Designing a minibinder for a YCII-related protein

The target, a YCII-related domain-containing protein from Actinomycetes, presents a helix beside a strand, with oily side chains lying close to charged groups and polar backbone. A binder must fit this mixed surface while compensating for the water it displaces. All structures and outcomes here are computational predictions, and none comes from an assay.

Target sequence: MQYLVSVIDDKNNPGSTDRQPAISEFNERLIADGYWVFAGGLADTTTATVIDNRGEQAVFSDGPFVESKEYLAGVWVWEAPDLDVALALAAEASKICDRKIEVRPFQ

Starting binder: SQRERDEAALAVLLEEFFELYDAPEFDLARMERVGNLTLMYSFRIGDPEAKELQPEVAKLYFGYVDDYYAALAAQ

Each candidate is compared with its parent, the best binder so far.

What do L39Y and K59A do to the starting binder?

Result: A large predicted loss. Binder Leu39, on helix 2, rests against target Ile31 and Trp36, while Lys59, on helix 3, grazes target Glu28. Tyrosine may crowd that oily patch, but the candidate cannot be placed reliably and either change could be responsible.

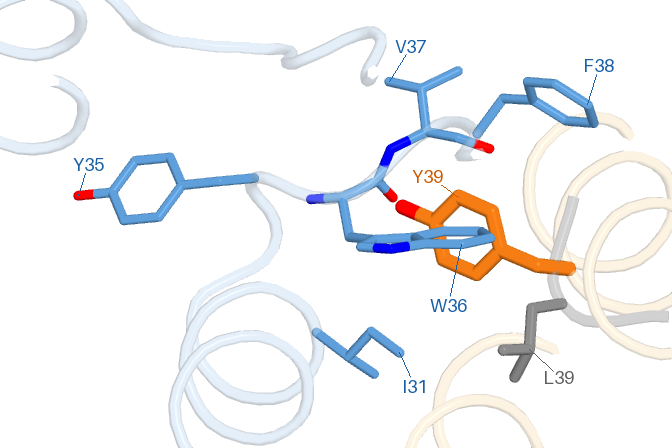
L39Y laid onto the parent's pose, with the old side chain gray, the new one orange and target residues, including Ile31 and Trp36, blue. These views use one predicted model apiece and draw its polar contacts as dashes; some don't hold up in repeat predictions, and the text doesn't count them.

How do M40I and F43V fare on helix 2?

Result: The candidate scores below the parent. Binder Met40 lies against target Phe38, and binder Phe43 against target Val37 and Glu79. Shorter, branched replacements may not reach as well, though their placement is uncertain.

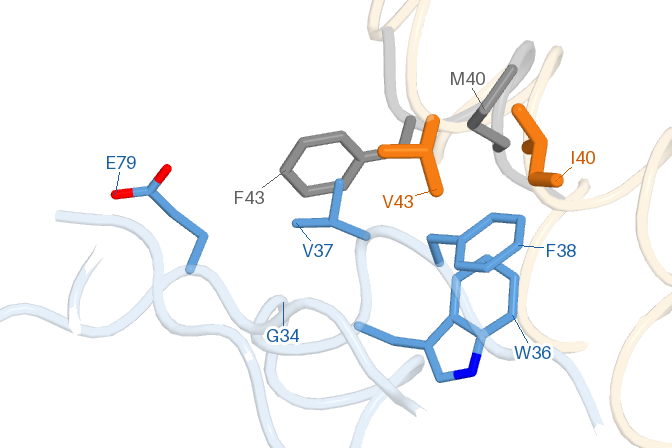
M40I and F43V near target Val37, Phe38 and Glu79.

What happens with L39A, F62W and D66N?

Result: Binding is predicted to be much weaker. The parent's Phe62 sits among target Ser24, Asn27, Glu28 and Ile31, and its Asp66 hydrogen-bonds to Ser24. The changes trim a leucine, enlarge a ring and remove a charge, with no dependable model to separate their effects.

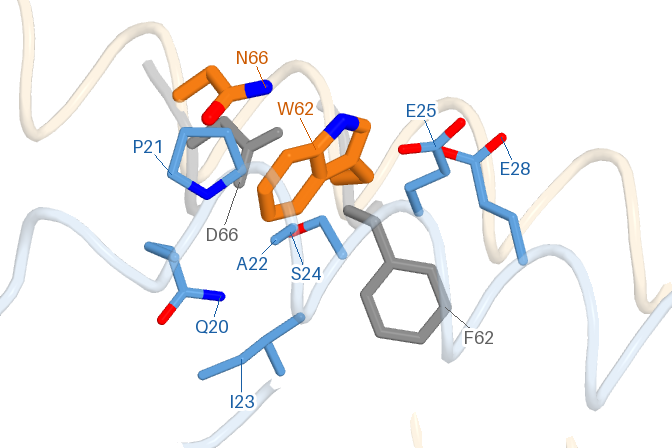
F62W and D66N laid onto the parent's pose, near target Gln20, Ser24 and Glu28.

What about Q54F, A58T and F62K on helix 3?

Result: This candidate scores far below the parent. The original residues all touch target Ile31. A charged lysine would plausibly suit that hydrocarbon side chain poorly, but the other changes may contribute, and the new arrangement is unresolved.

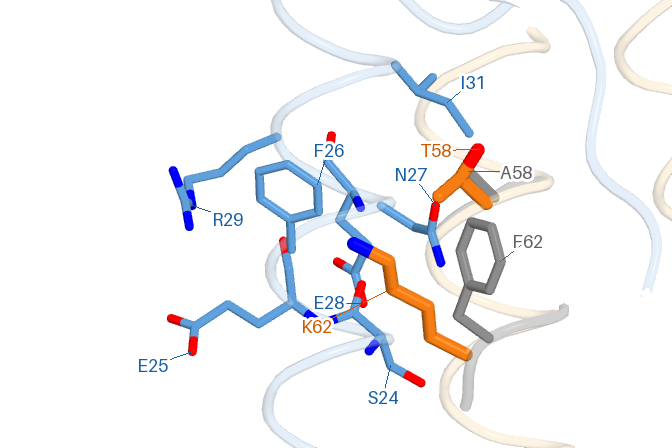
F62K and A58T laid onto the parent's pose, near target Asn27, Glu28 and Ile31.

How does the binder respond to M40Q and F43R?

Result: A predicted gain, and both changes carry forward. Where methionine touched target Phe38, binder Gln40 hydrogen-bonds to the backbone of target Val37. Binder Arg43 replaces ring packing with a hydrogen bond to the backbone of target Gly34 and a salt bridge to target Glu79. This region seems to reward polar partners, even though some packing on the target helix is lost.

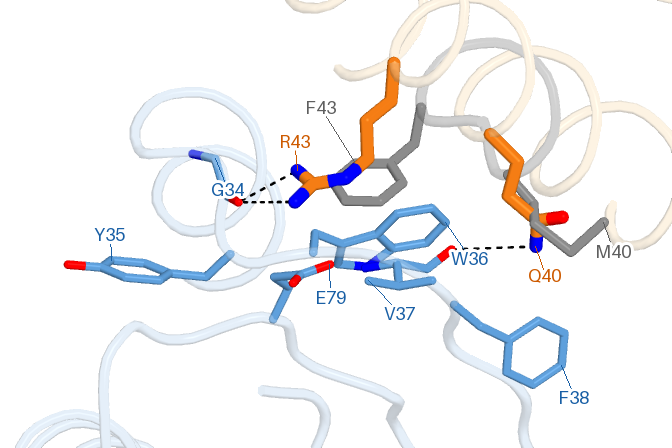
F43R and M40Q beside target Gly34, Val37 and Glu79.

What follows from N36D and Y69D?

Result: The candidate is expected to be a much weaker binder. The parent's Asn36 touches target Trp36 and Phe38 and hydrogen-bonds to the backbone of target Ala39, while its Tyr69 leans on target Gln20. Negative charge may be costly to bury in these places, though no trustworthy pose confirms this.

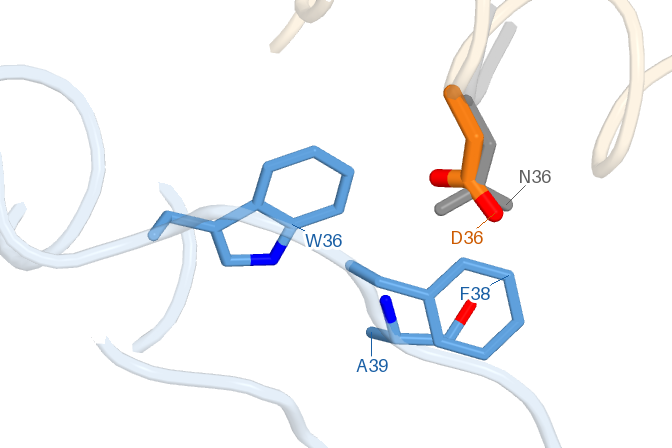
N36D laid onto the parent's pose, near target Trp36, Phe38 and Ala39.

Where do F62L and Y69K leave the design?

Result: Far below the parent. The changes remove binder Phe62's ring from target Ser24, Asn27, Ile31 and Trp36, and binder Tyr69's from target Gln20. Lost aromatic surface is a reasonable explanation, but the modelled complex is uncertain.

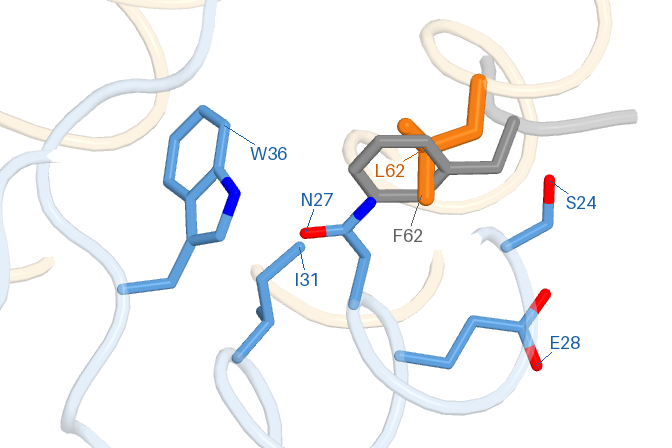
F62L among target Ser24, Asn27, Glu28, Ile31 and Trp36.

What if N36D is paired with K59F?

Result: The predicted loss is large, with no reliable placement. Binder Lys59 only brushes target Glu28, so suspicion falls on the recurring N36D. Aspartate lacks asparagine's ability to donate a side-chain hydrogen bond, which may matter at target Ala39, although this change is not tested alone.

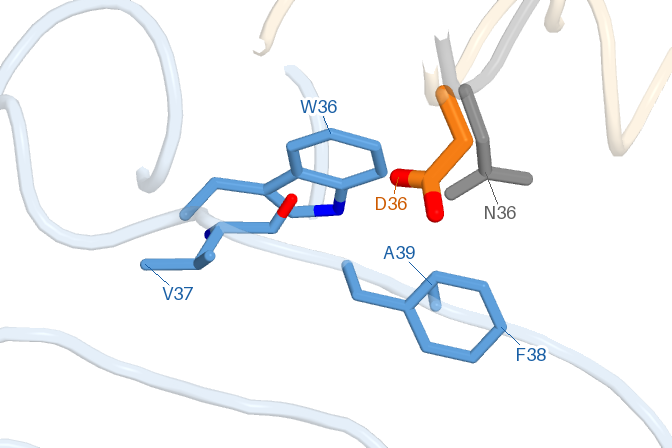
N36D laid onto the parent's pose, beside target Trp36 through Ala39.

What does P55T do alone?

Result: The candidate is predicted to bind more tightly and becomes the parent. Neither residue at binder position 55 keeps steady contact with the target. Neighbouring Gln54 regains target Ile31, while binder Phe62 loses it and binder Arg43 loses its salt bridge. Replacing proline may ease the geometry of helix 3, but the contacts offer no clear explanation.

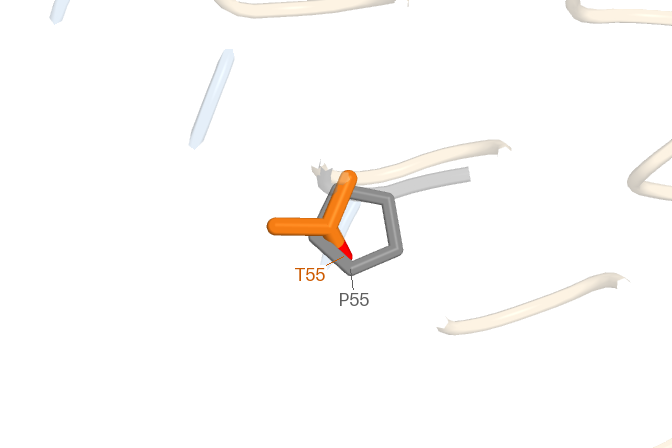
P55T, with no target residue close enough to draw.

How does N36H compare?

Result: It scores below the parent. Histidine keeps the backbone hydrogen bond to target Ala39 but gives up target Phe38, and binder Gln40 loses its bond to target Val37. The larger ring may shift helix 2 along the strand.

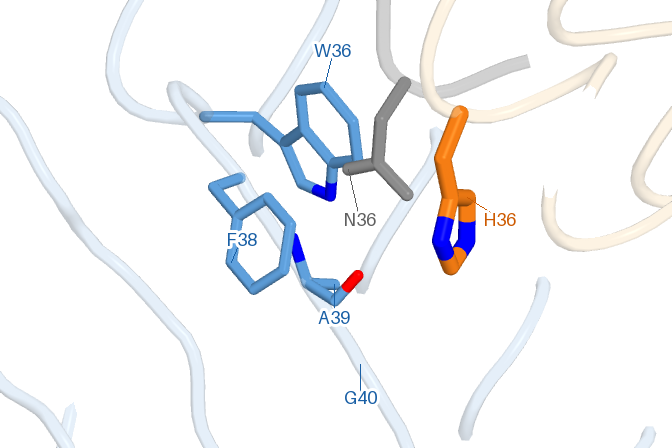
N36H beside target Trp36, Phe38, Ala39 and Gly40.

What is the effect of L39W?

Result: A much weaker binder is expected. Tryptophan touches target Ile31 and Trp36 just as leucine does, and binder Glu32 gains a backbone hydrogen bond to target Gly41. However, binder Gln40 again loses its bond to target Val37, suggesting that extra bulk disturbs the neighbouring fit.

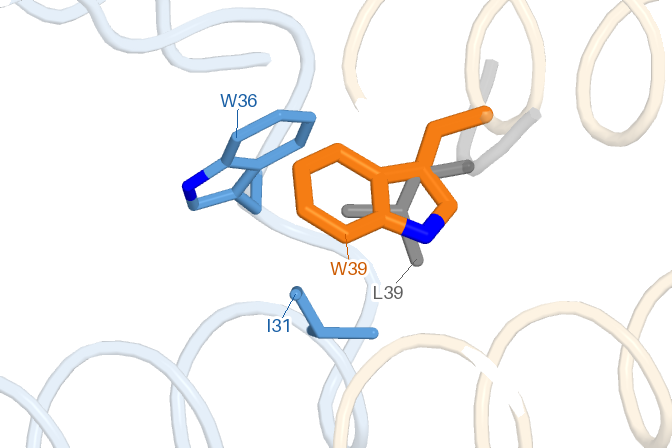
L39W against target Ile31 and Trp36.

What comes of R43P?

Result: A large predicted loss. Arginine hydrogen-bonds to the backbone of target Gly34 and touches target Glu79, whereas proline makes no lasting contact. Lacking a backbone amide hydrogen, proline may also distort helix 2.

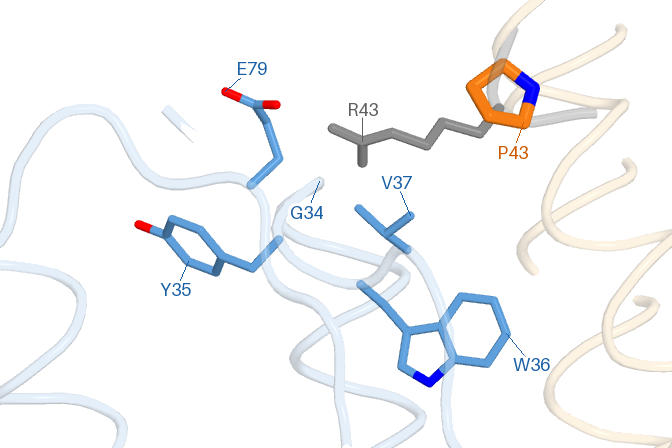
R43P near target Gly34, Val37 and Glu79.

How do K59P, D66N and L72K work together?

Result: They are predicted to weaken binding. Binder Asn66 still touches target Gln20 but lacks aspartate's hydrogen bonds to it and to target Ser24. Binder position 59 still grazes target Glu28, and binder position 72 stays out of steady contact. Proline may disturb helix 3, so the loss cannot be assigned to D66N.

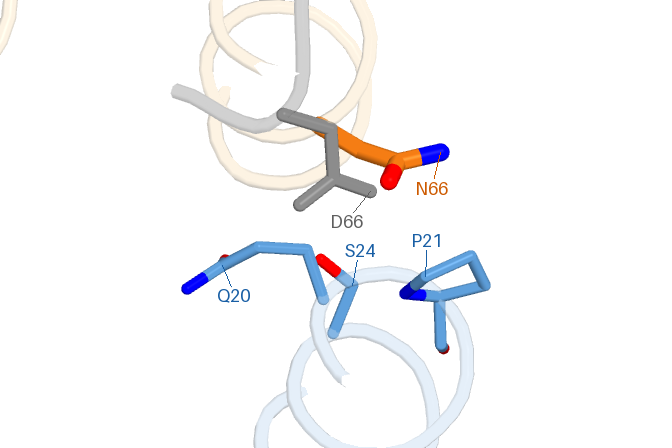
D66N beside target Gln20, Pro21 and Ser24.

And R43H, F62H and D66V?

Result: The candidate scores far below the parent. Binder His43 bonds to the target backbone at Trp36 instead of Gly34. Binder His62 leaves target Asn27 and Trp36 and bonds to target Ser24 and Glu25, while binder Val66 cannot make aspartate's hydrogen bonds. The new bonds apparently do not make up for the disrupted fit.

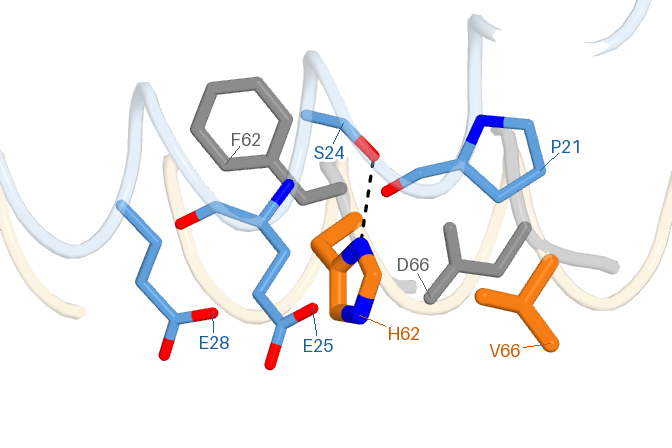
F62H and D66V near target Pro21, Ser24 and Glu25, with the parent laid onto the new pose.

What do E7L and S42L bring?

Result: A predicted gain, and both are kept. Neither binder position, on helices 1 and 2 respectively, touches the target steadily before or after, though binder Phe62 regains target Ile31. Leucine favors helices and may steady the binder's fold, which the contacts alone cannot establish.

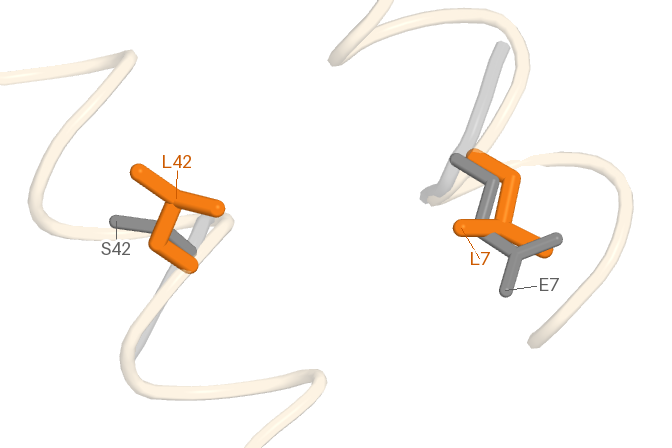
E7L and S42L, with no target residue close enough to draw.

What happens with G35A, D66N and D67R?

Result: This candidate is expected to be a stronger binder and becomes the parent. Binder Asn66 preserves the hydrogen bond to target Ser24, while binder positions 35 and 67 remain without steady contacts. Binder Glu32 now reaches target Gly40 and Gly41, and binder Val65 meets target Gln20, although some packing on target Ile31 and Trp36 is lost. Alanine may stiffen helix 2, but no single change can take the credit.

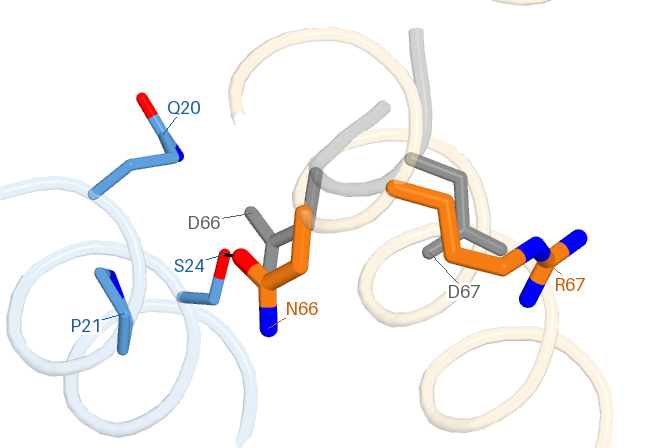
D66N and D67R with target Gln20, Pro21 and Ser24.

How do N66S and Y69T fare?

Result: The candidate is predicted to bind far more weakly. Binder Ser66 keeps the bond to target Ser24, but binder Thr69 touches target Thr17 instead of Gln20, and binder Val65 also loses Gln20. Reduced packing there is a plausible cause, although the changes are not separated.

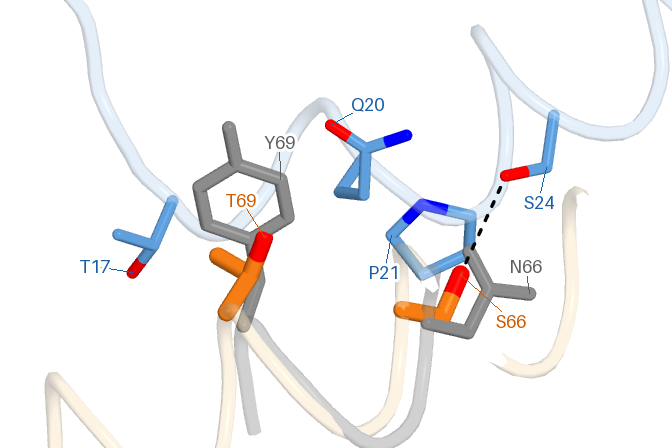
N66S and Y69T near target Thr17, Gln20 and Ser24.

The best design overall carries E7L, G35A, M40Q, S42L, F43R, P55T, D66N and D67R. It scores far above the starting binder, and its interface is predicted with confidence.

Final binder: SQRERDLAALAVLLEEFFELYDAPEFDLARMERVANLTLQYLRRIGDPEAKELQTEVAKLYFGYVNRYYAALAAQ

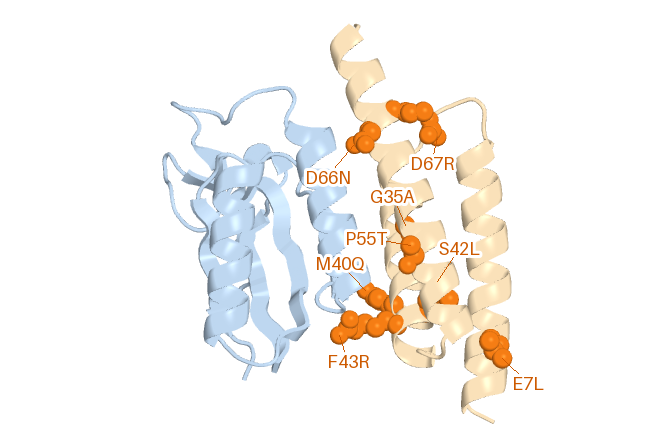
The final complex, with the target pale blue, the binder pale orange and side chains that differ from the start as orange spheres.

What does this target want from a binder? Along helix 2, the predictions favor polar side chains that hydrogen-bond to the target backbone: binder Glu32 to Gly41, Asn36 to Ala39, Gln40 to Val37 and Arg43 to Gly34. Among them, the binder's medium-sized, oily Leu39 rests on target Trp36.

Along helix 3, they favor binder Gln54, Ala58 and aromatic Phe62 around target Ile31, a hydrogen-bond partner such as binder Asn66 for target Ser24, and binder Val65 and Tyr69 against target Gln20. Changes outside the interface can also help, perhaps by steadying the helices.

The predictions disfavor histidine at binder position 36, tryptophan at 39 and proline at 43. Aspartate at 36 and replacements for Phe62 or Tyr69 also look best avoided, though that evidence comes only from combined changes.